# A nanobody against a DUF2742 protein

Our target is the DUF2742 domain-containing protein from Nocardioides bruguierae.

Target sequence: MTNRTETERHSSLPAGGPGTPDEDDEVVVGPLRLRALRHAGPFWDGEGHLSDDVDVLRAWLGASRGLIEDALAWARAYQDLADDPGPAWRRRHWDQQQVLLRRLADEVSPGIEVEPALDEPPATPW

Starting nanobody: QVQLVETGGGLVQAGGSLRLSCAASGNILGIFRMGWYRQAPGKQRELVAAIDFDGKTEYADSVQGRFTISRDNAKNAVYLQMNSLTPEDTAVYFCNAKRPGPYAGGADKDYWGQGTQVTVSS

In silico complex, binder last:
């Protein structure tokens, strides 16, 4: 085993390391949700907006690159709209969301809850 | 909590070589960038080499061509091969791990090892 003393290493550490140990175990809080928003990416949890970076999302969600890229593209399709796309488009987009939610529920790491996919859209217009 | 353990430091003659190793342990999920920094007595800590998750590297000008950083993602370990050492390389070398948080705009979390002494005699 190494023989380096704690005192020597302690006193030689650079600035920016002291203070209380923090909560290094950030995790997705509450259900993971998908949202189509004008100015934000689609991945959300109970604490807020998750990263849009594919590699960060893979690391924290445990979902495949392909699934994450499909969800980001789903969100971008909404963001790229110039005008109201009409009810047929909104229904297809909602259907795609439900497929993505089911795939997410299958792929995410144990302990991550995903909002449930629905069989029928809510009564309120989209 | 991430913990970093450096090994491989020591005393070496000028012109010699050393290989430093750093293993990350604890909750290693999401560690994206690892690196080596050094601090000589009375000087500011400076970057020596870094390697991103995808293998992209960065080196300080003073070590370019002499040092090589590498990463084993399966083991969450990083290595620094140091060749053609000079007395100016004498310093405490610290391993660093940077973990992005899950949230947009969130700060990265830095983890530091305790450091390992490298001494290059002339």
């Amino acid at each position: 085993m190494t023989n380096r003393t704690e005192t020597e290493r302690h006193s030689s550490l650079p600035a920016g390391g002291p203070g209380t140990p923090d909560e290094d175990d950030e995790v997705v809080v509450g259900p993971l949700r998908l949202r189509a928003l004008r100015h934000a990416g689609p991945f959300w949890d109970g604490e807020g907006h998750l990263s849009d970076d594919v590699d960060v999302l893979r690391a924290w969600l445990g979902a495949s690159r392909g699934l994450i890229e499909d969800a980001l593209a789903w969100a971008r399709a909404y963001q790229d709209l110039a005008d109201d796309p009409g009810p047929a488009w909104r229904r297809r987009h909602w259907d795609q969301q439900q497929v993505l939610l089911r795939r997410l529920a299958d792929e995410v790491s144990p302990g991550i809850e995903v909002e449930p996919a629905l069989d029928e859209p809510p009564a309120t217009p989209w | 909590q991430v913990q970093l353990v450096e090994t491989g430091g020591g005393l070496v003659q000028a012109g010699g070589s050393l290989r430093l190793s750093c293993a990350a342990s604890g909750n290693i999920l999401g560690i994206f960038r690892m690196g080596w920094y050094r601090q000589a007595p009375g000087k500011q800590r400076e970057l020596v080499a870094a390697i991103d998750f995808d293998g992209k590297t960065e080196y300080a000008d003073s070590v370019q061509g002499r040092f090589t950083i590498s990463r084993d993602n399966a083991k969450n370990a990083v290595y620094l091969q140091m060749n053609s050492l000079t007395p100016e390389d004498t310093a405490v070398y610290f391993c660093n791990a940077k973990r992005p948080g899950p949230y947009a705009g969130g700060a990265d979390k830095d983890y530091w090892g305790q450091g390992t002494q490298v001494t290059v005699s002339s």

Every structure and outcome here is computed: a prediction, not an assay, decides each verdict.

## The CDR3 loop and its neighbours

We begin with Y103->D in the binder, numbering each chain sequentially. Basically, this mutation pushes predicted binding downward from the starting design, our incumbent. Y103 hydrogen-bonds to target D45 and rests against D45, E47, G48 and L50. With aspartate, no reliable pose emerges. Plausibly we lose the ring's packing while bringing a negative charge toward two acids.

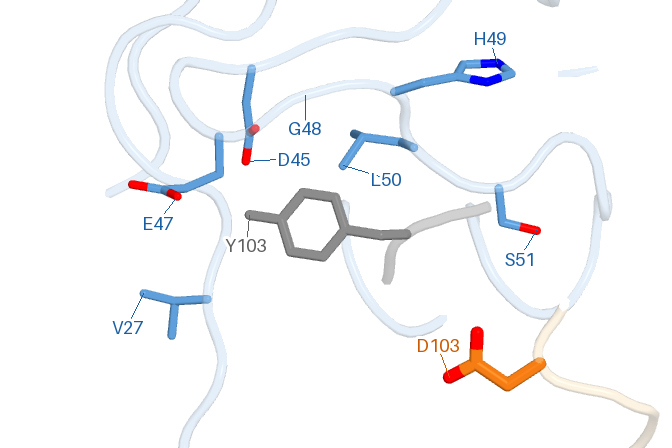
Y103->D, laid onto the earlier pose near target D45, E47 and L50, with the old side chain gray, the new one orange and target residues blue. In every panel, a dashed line is a polar contact in that particular model; the text counts only contacts that most of the models share.

Now take F32->M, R99->V, P102->A and Y111->E together. Against this target, the mutant is a worse predicted binder than the incumbent. Binder F32 normally covers target D55, V56 and A59, binder R99 and P102 both lean on target W60, and binder Y111 has no steady partner. The mutant's placement is uncertain, and we cannot single out a culprit.

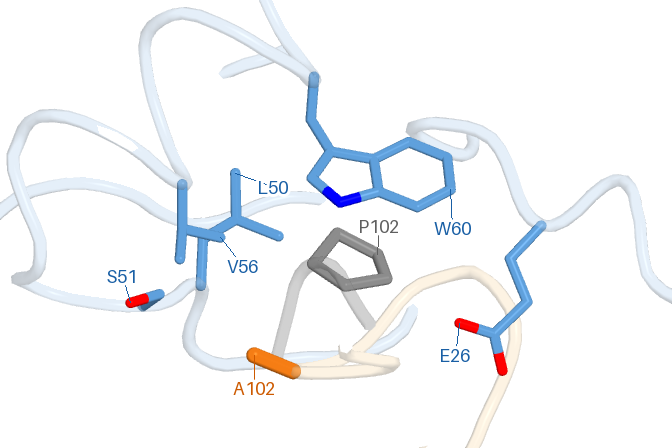
P102->A, laid onto the earlier pose near target E26, S51 and W60.

Next come F32->V, P100->L, Y103->M and A104->T. Next to the incumbent, this mutant is predicted to bind worse, and its pose is unresolved. Methionine cannot reproduce the tyrosine's hydrogen bond to target D45. We also alter binder P100 and A104, whose backbones bond to target W60 and H49 respectively, so several causes are possible.

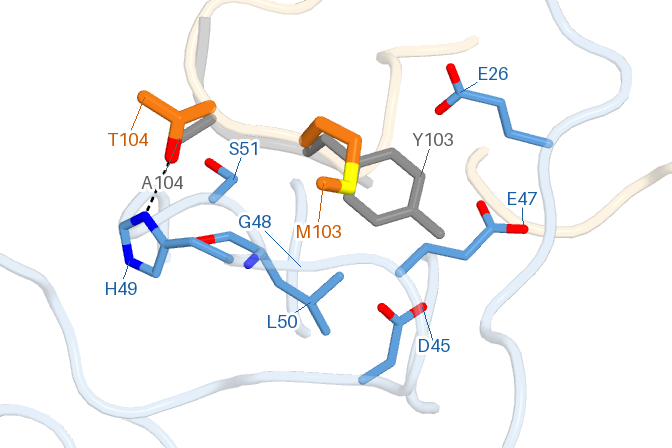
Y103->M and A104->T near target D45, H49 and L50.

We assess P100->A alone, and the binder is predicted to underperform the incumbent. The proline sits against target V56 while its backbone bonds to target W60. Alanine yields no dependable pose. Proline restricts the backbone, so it may help hold CDR3 in shape.

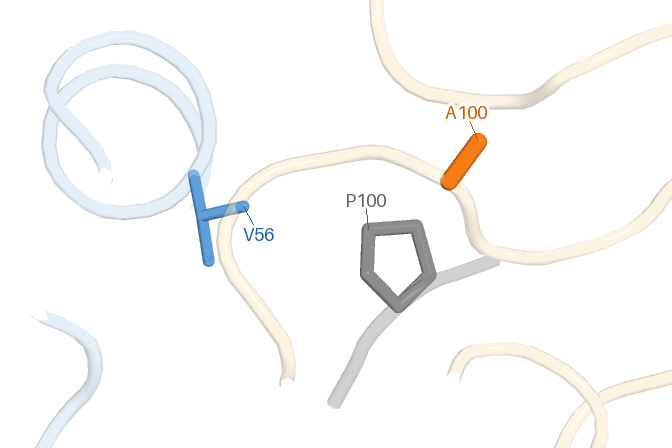
P100->A, laid onto the earlier pose beside target V56.

## CDR1 and CDR3 around the target helix

Here's the takeaway for F32->V alone: predicted binding improves. In CDR1, phenylalanine spans target D55, V56 and A59, whereas valine meets only V56. Meanwhile, binder G30 gains a backbone hydrogen bond with target A59. Perhaps the smaller side chain lets the loop settle against the helix, outweighing a lost packing contact between binder K109 and target D22, and the approach of binder D52 and D54 to the like-charged target D55. This mutant becomes the incumbent.

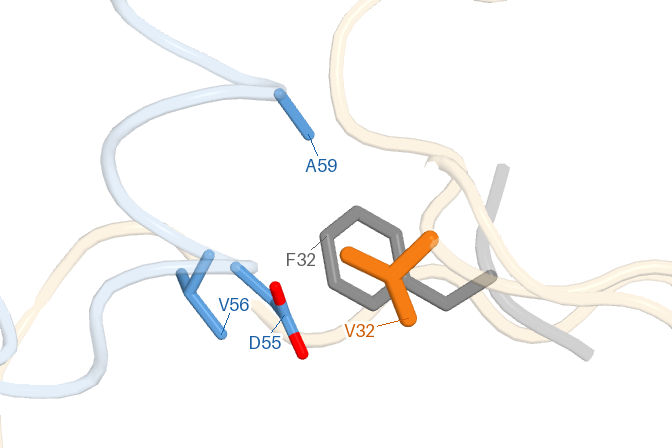
F32->V beside target D55, V56 and A59.

Back in CDR3, Y103->S basically pushes modelled binding downward. Serine only grazes target H49, L50 and S51, losing the ring's packing and the bond to target D45. A hydroxyl apparently needs tyrosine's reach to be useful here.

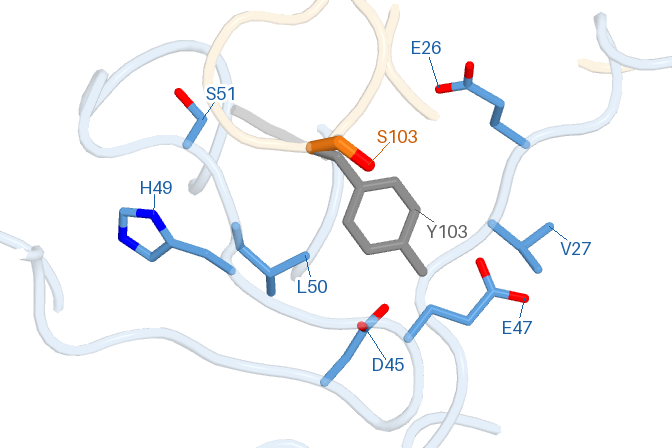
Y103->S near target D45, H49, L50 and S51.

Consider G30->N, F53->V, P102->Y and Y103->W. For this target, the mutant is a far worse predicted binder than the incumbent, with no trustworthy pose. Beforehand, binder G30 bonds to target A59, and F53 in CDR2 lies against target R58. Enlarging both binder P102 and Y103 could crowd the CDR3 tip, but we cannot separate that from the other mutations.

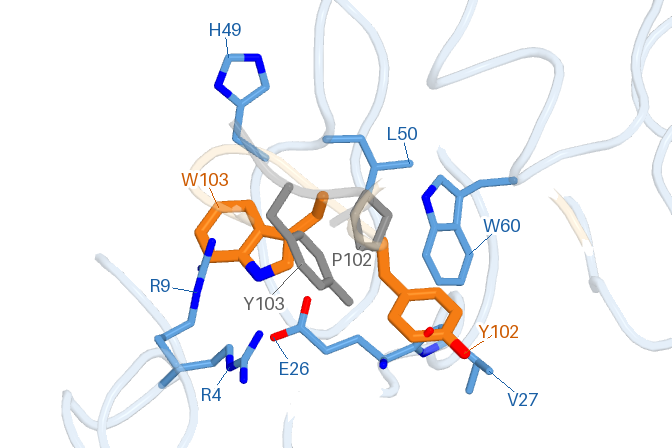
Y103->W and P102->Y, laid onto the earlier pose near target E26, L50 and W60.

Now we combine L29->I, V32->L, P100->L and G101->Q. Compared with the incumbent, this mutant is expected to bind far worse. All four original residues touch target V56 or W60, the glycine only lightly. Extra bulk might not fit against that helix, though without a credible pose this remains a guess.

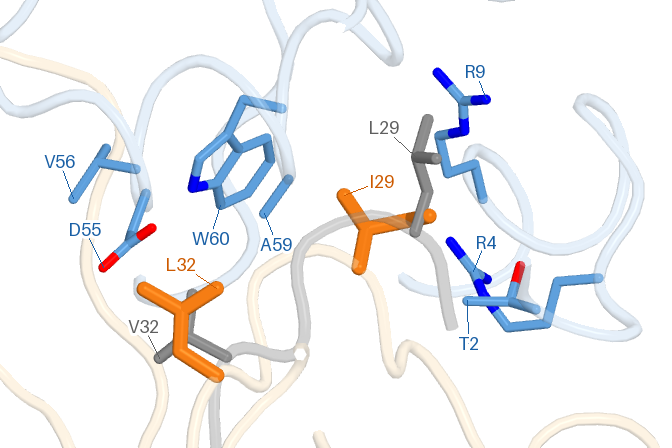
V32->L and L29->I near target V56, A59 and W60.

We assess L29->E in CDR1, and the modelled binder underperforms the incumbent. Leucine rests on target W60, but glutamate hardly reaches it, and the bond from binder G30 to target A59 disappears. Binder Y111 picks up packing and a hydrogen bond with target D24, apparently too little to compensate.

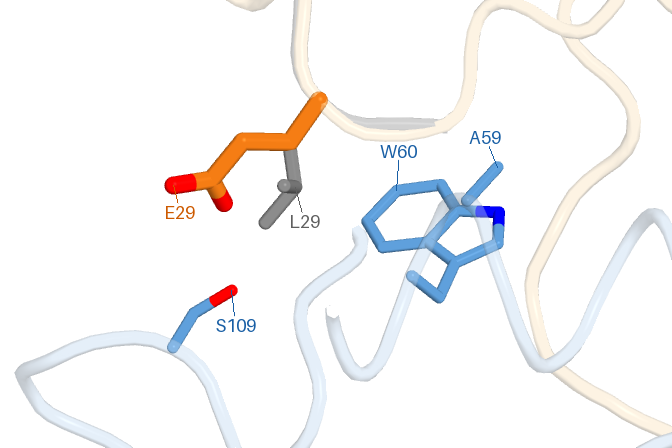
L29->E near target A59, W60 and S109.

Here's the takeaway for L29->R: computed binding improves. Arginine keeps the packing on target W60 and adds a hydrogen bond to the backbone of target P110. Its long stem can presumably stand in for leucine, while its tip donates a bond that neither leucine nor glutamate can offer. We carry R29 forward with V32.

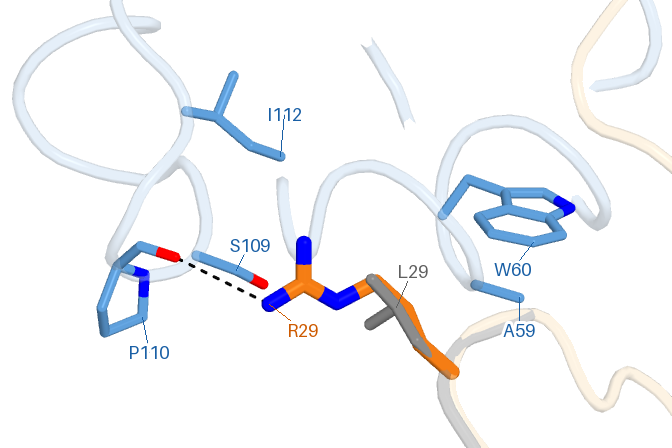
L29->R near target W60, P110 and I112.

On this background we revisit P100->A. Basically, it pushes predicted binding downward. Alanine keeps the contact with target V56 and the backbone bond to target W60, but the nanobody shifts and its G30 loses the bond to target A59. The cost seems to lie in how the loops are positioned.

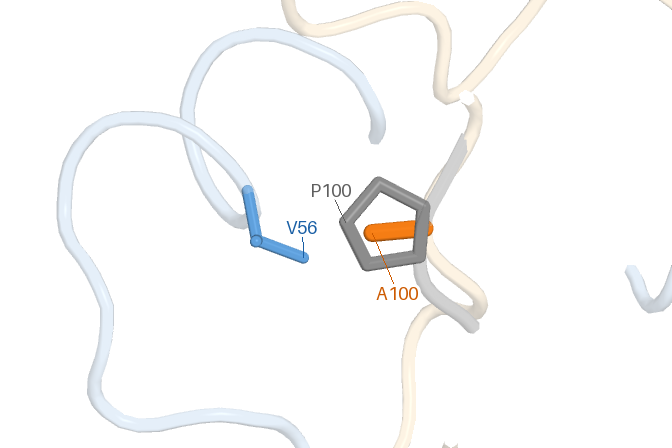
P100->A beside target V56.

## The CDR3 tip and CDR2

Take V32->F, P102->R, Y103->F and K109->E. As a partner for the target, this mutant is predicted to be far worse than the incumbent, and it cannot be placed reliably. Binder Y103 loses the hydroxyl available for bonding to target D45 and the V27 backbone. Bulk returns at binder position 32, the proline against target W60 goes, and an acid replaces a lysine near target E23 and D24. Any of these could contribute.

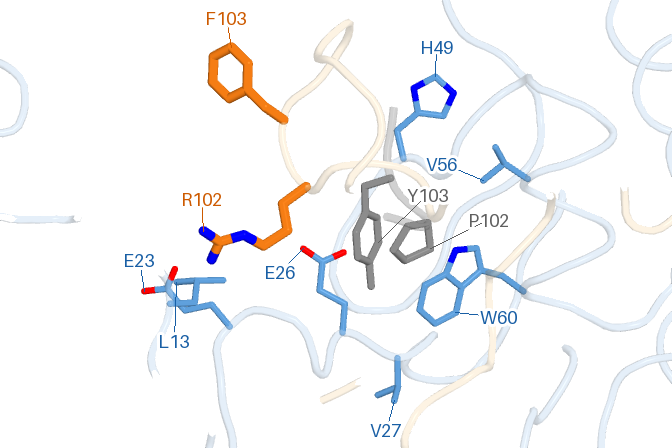
Y103->F and P102->R, laid onto the earlier pose near target E26, V27 and W60.

Next we have K56->S, P100->A, G101->S and A104->P. Next to the incumbent, this mutant is predicted to bind better, and all four mutations carry forward. Binder P104 gives up alanine's backbone bond to target H49 but spreads across H49, L50 and S51. Binder A100 keeps proline's contacts, S101 only brushes the target, and S56, like the lysine before it, has no steady partner.

The pose moves, costing binder D54 its salt bridges to target R58 and R65, and binder Y103 its contact with target G48. Notice that P100->A is unfavorable alone. The new proline might restore stiffness to the loop, but no single mutation can claim the gain.

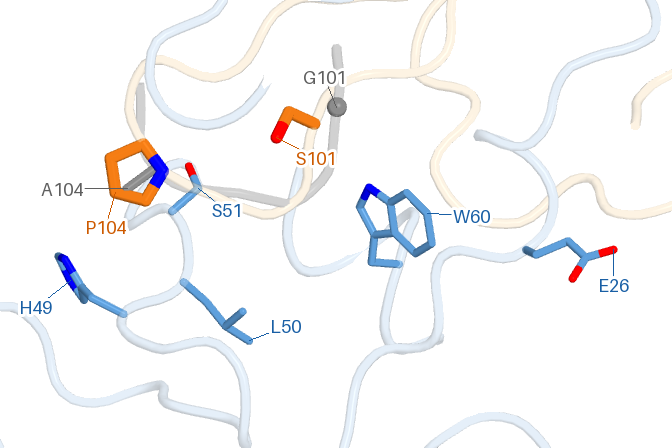
A104->P and G101->S near target H49, L50, S51 and W60.

We assess F53->I in CDR2, and the binder is predicted to perform like the incumbent. Either side chain lies against target D55, R58 and A59, suggesting that hydrophobic bulk suffices without a ring. The pose shifts and binder K109 gains a salt bridge to target D24, with no clear net benefit. We keep F53.

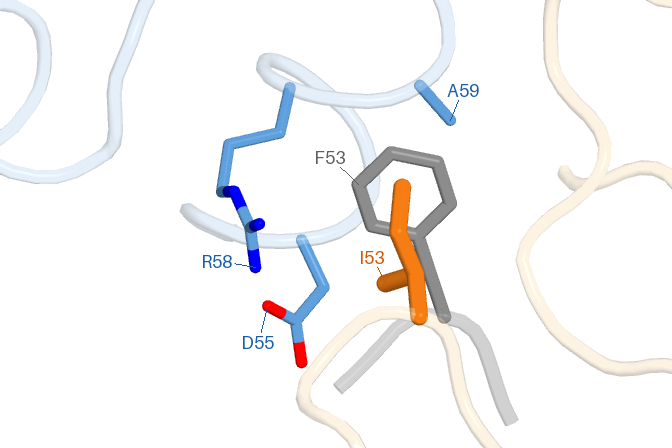
F53->I beside target D55, R58 and A59.

Here's the takeaway for F53->T, Y103->L, P104->T and Y111->E: predicted binding deteriorates sharply. In a shifted pose, binder T53 trades its packing on the helix for a hydrogen bond to target D55. Binder L103 loses the bond to target D45, and both it and T104 merely skim the loop around target S51. Binder E111 loses a faint contact with target D24. The combined loss of packing is a likely cause.

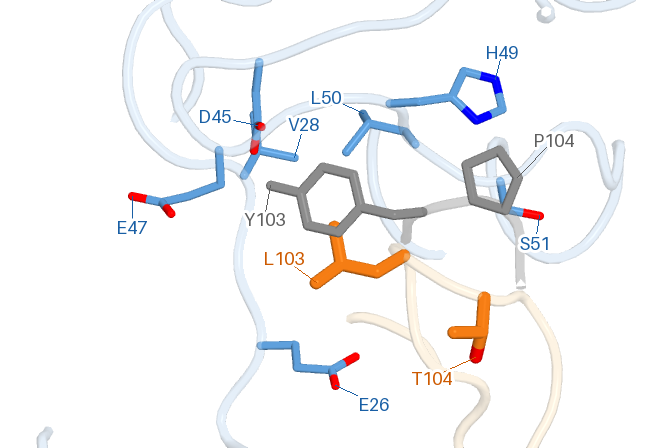
Y103->L and P104->T near target D45, H49, L50 and S51.

## Around target W60

What about R29->W? Basically, it pushes expected binding downward. Tryptophan still meets target W60 and now lies on S109, but the pose moves, and the contact with target I112 and the bond to target P110 are gone. A large rigid ring seems a poor substitute for arginine's flexible reach.

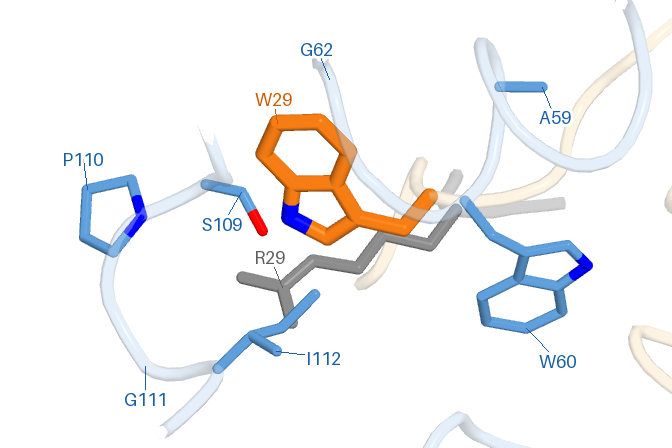
R29->W near target W60, S109, P110 and I112.

Now A100->S. Against the target, this mutant is predicted to be about as good a binder as the incumbent. Serine keeps the contact with target V56 and the backbone bond to W60, and adds a side-chain bond to W60 as the pose shifts. The cost of taking a hydroxyl out of water may cancel that gain. We keep A100.

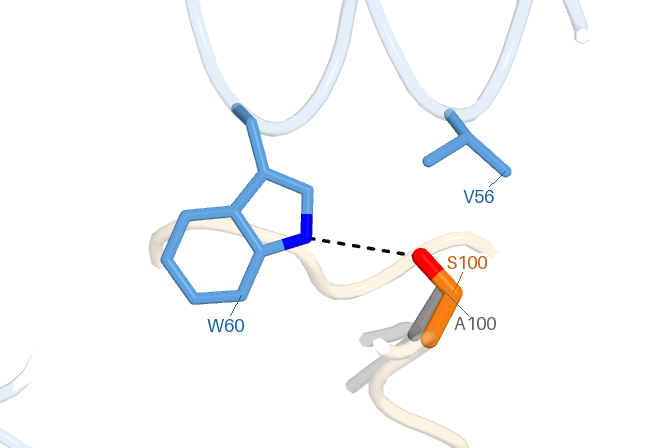
A100->S beside target V56 and W60.

## The whole interface

Our best design carries L29->R, F32->V, K56->S, P100->A, G101->S and A104->P. It is predicted to bind far better than the start, with a confidently modelled interface.

Final sequence: QVQLVETGGGLVQAGGSLRLSCAASGNIRGIVRMGWYRQAPGKQRELVAAIDFDGSTEYADSVQGRFTISRDNAKNAVYLQMNSLTPEDTAVYFCNAKRASPYPGGADKDYWGQGTQVTVSS

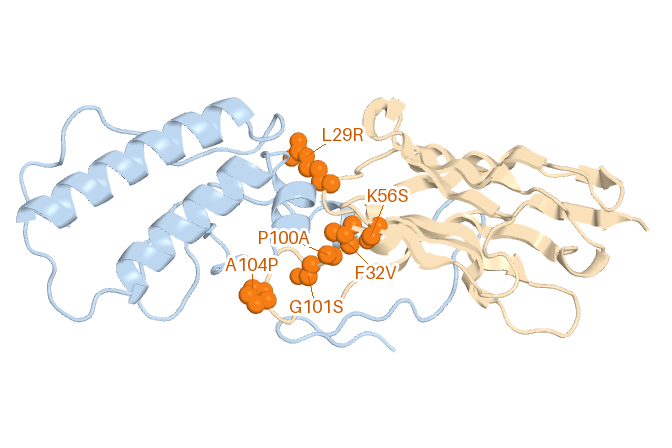
The final complex, with the target pale blue, the binder pale orange and side chains that differ from the start as orange spheres.

So what does this target want? Along its helix from D55 to W60, the predictions favor a compact valine at binder position 32 and a sizeable hydrophobe, phenylalanine or isoleucine, at 53. Binder G30 supplies a backbone bond, and arginine is preferred at binder position 29, where it reaches both target W60 and P110.

In CDR3, the favored design keeps R99 and P102 against target W60, and Y103 bonded to target D45. Alanine or serine suits binder position 100 in the design carrying S56, S101 and P104; without those, proline beats alanine.

The predictions argue against shrinking binder Y103 to aspartate or serine, placing glutamate or tryptophan at binder position 29, and combining mutations that replace the binder's P102 or Y103.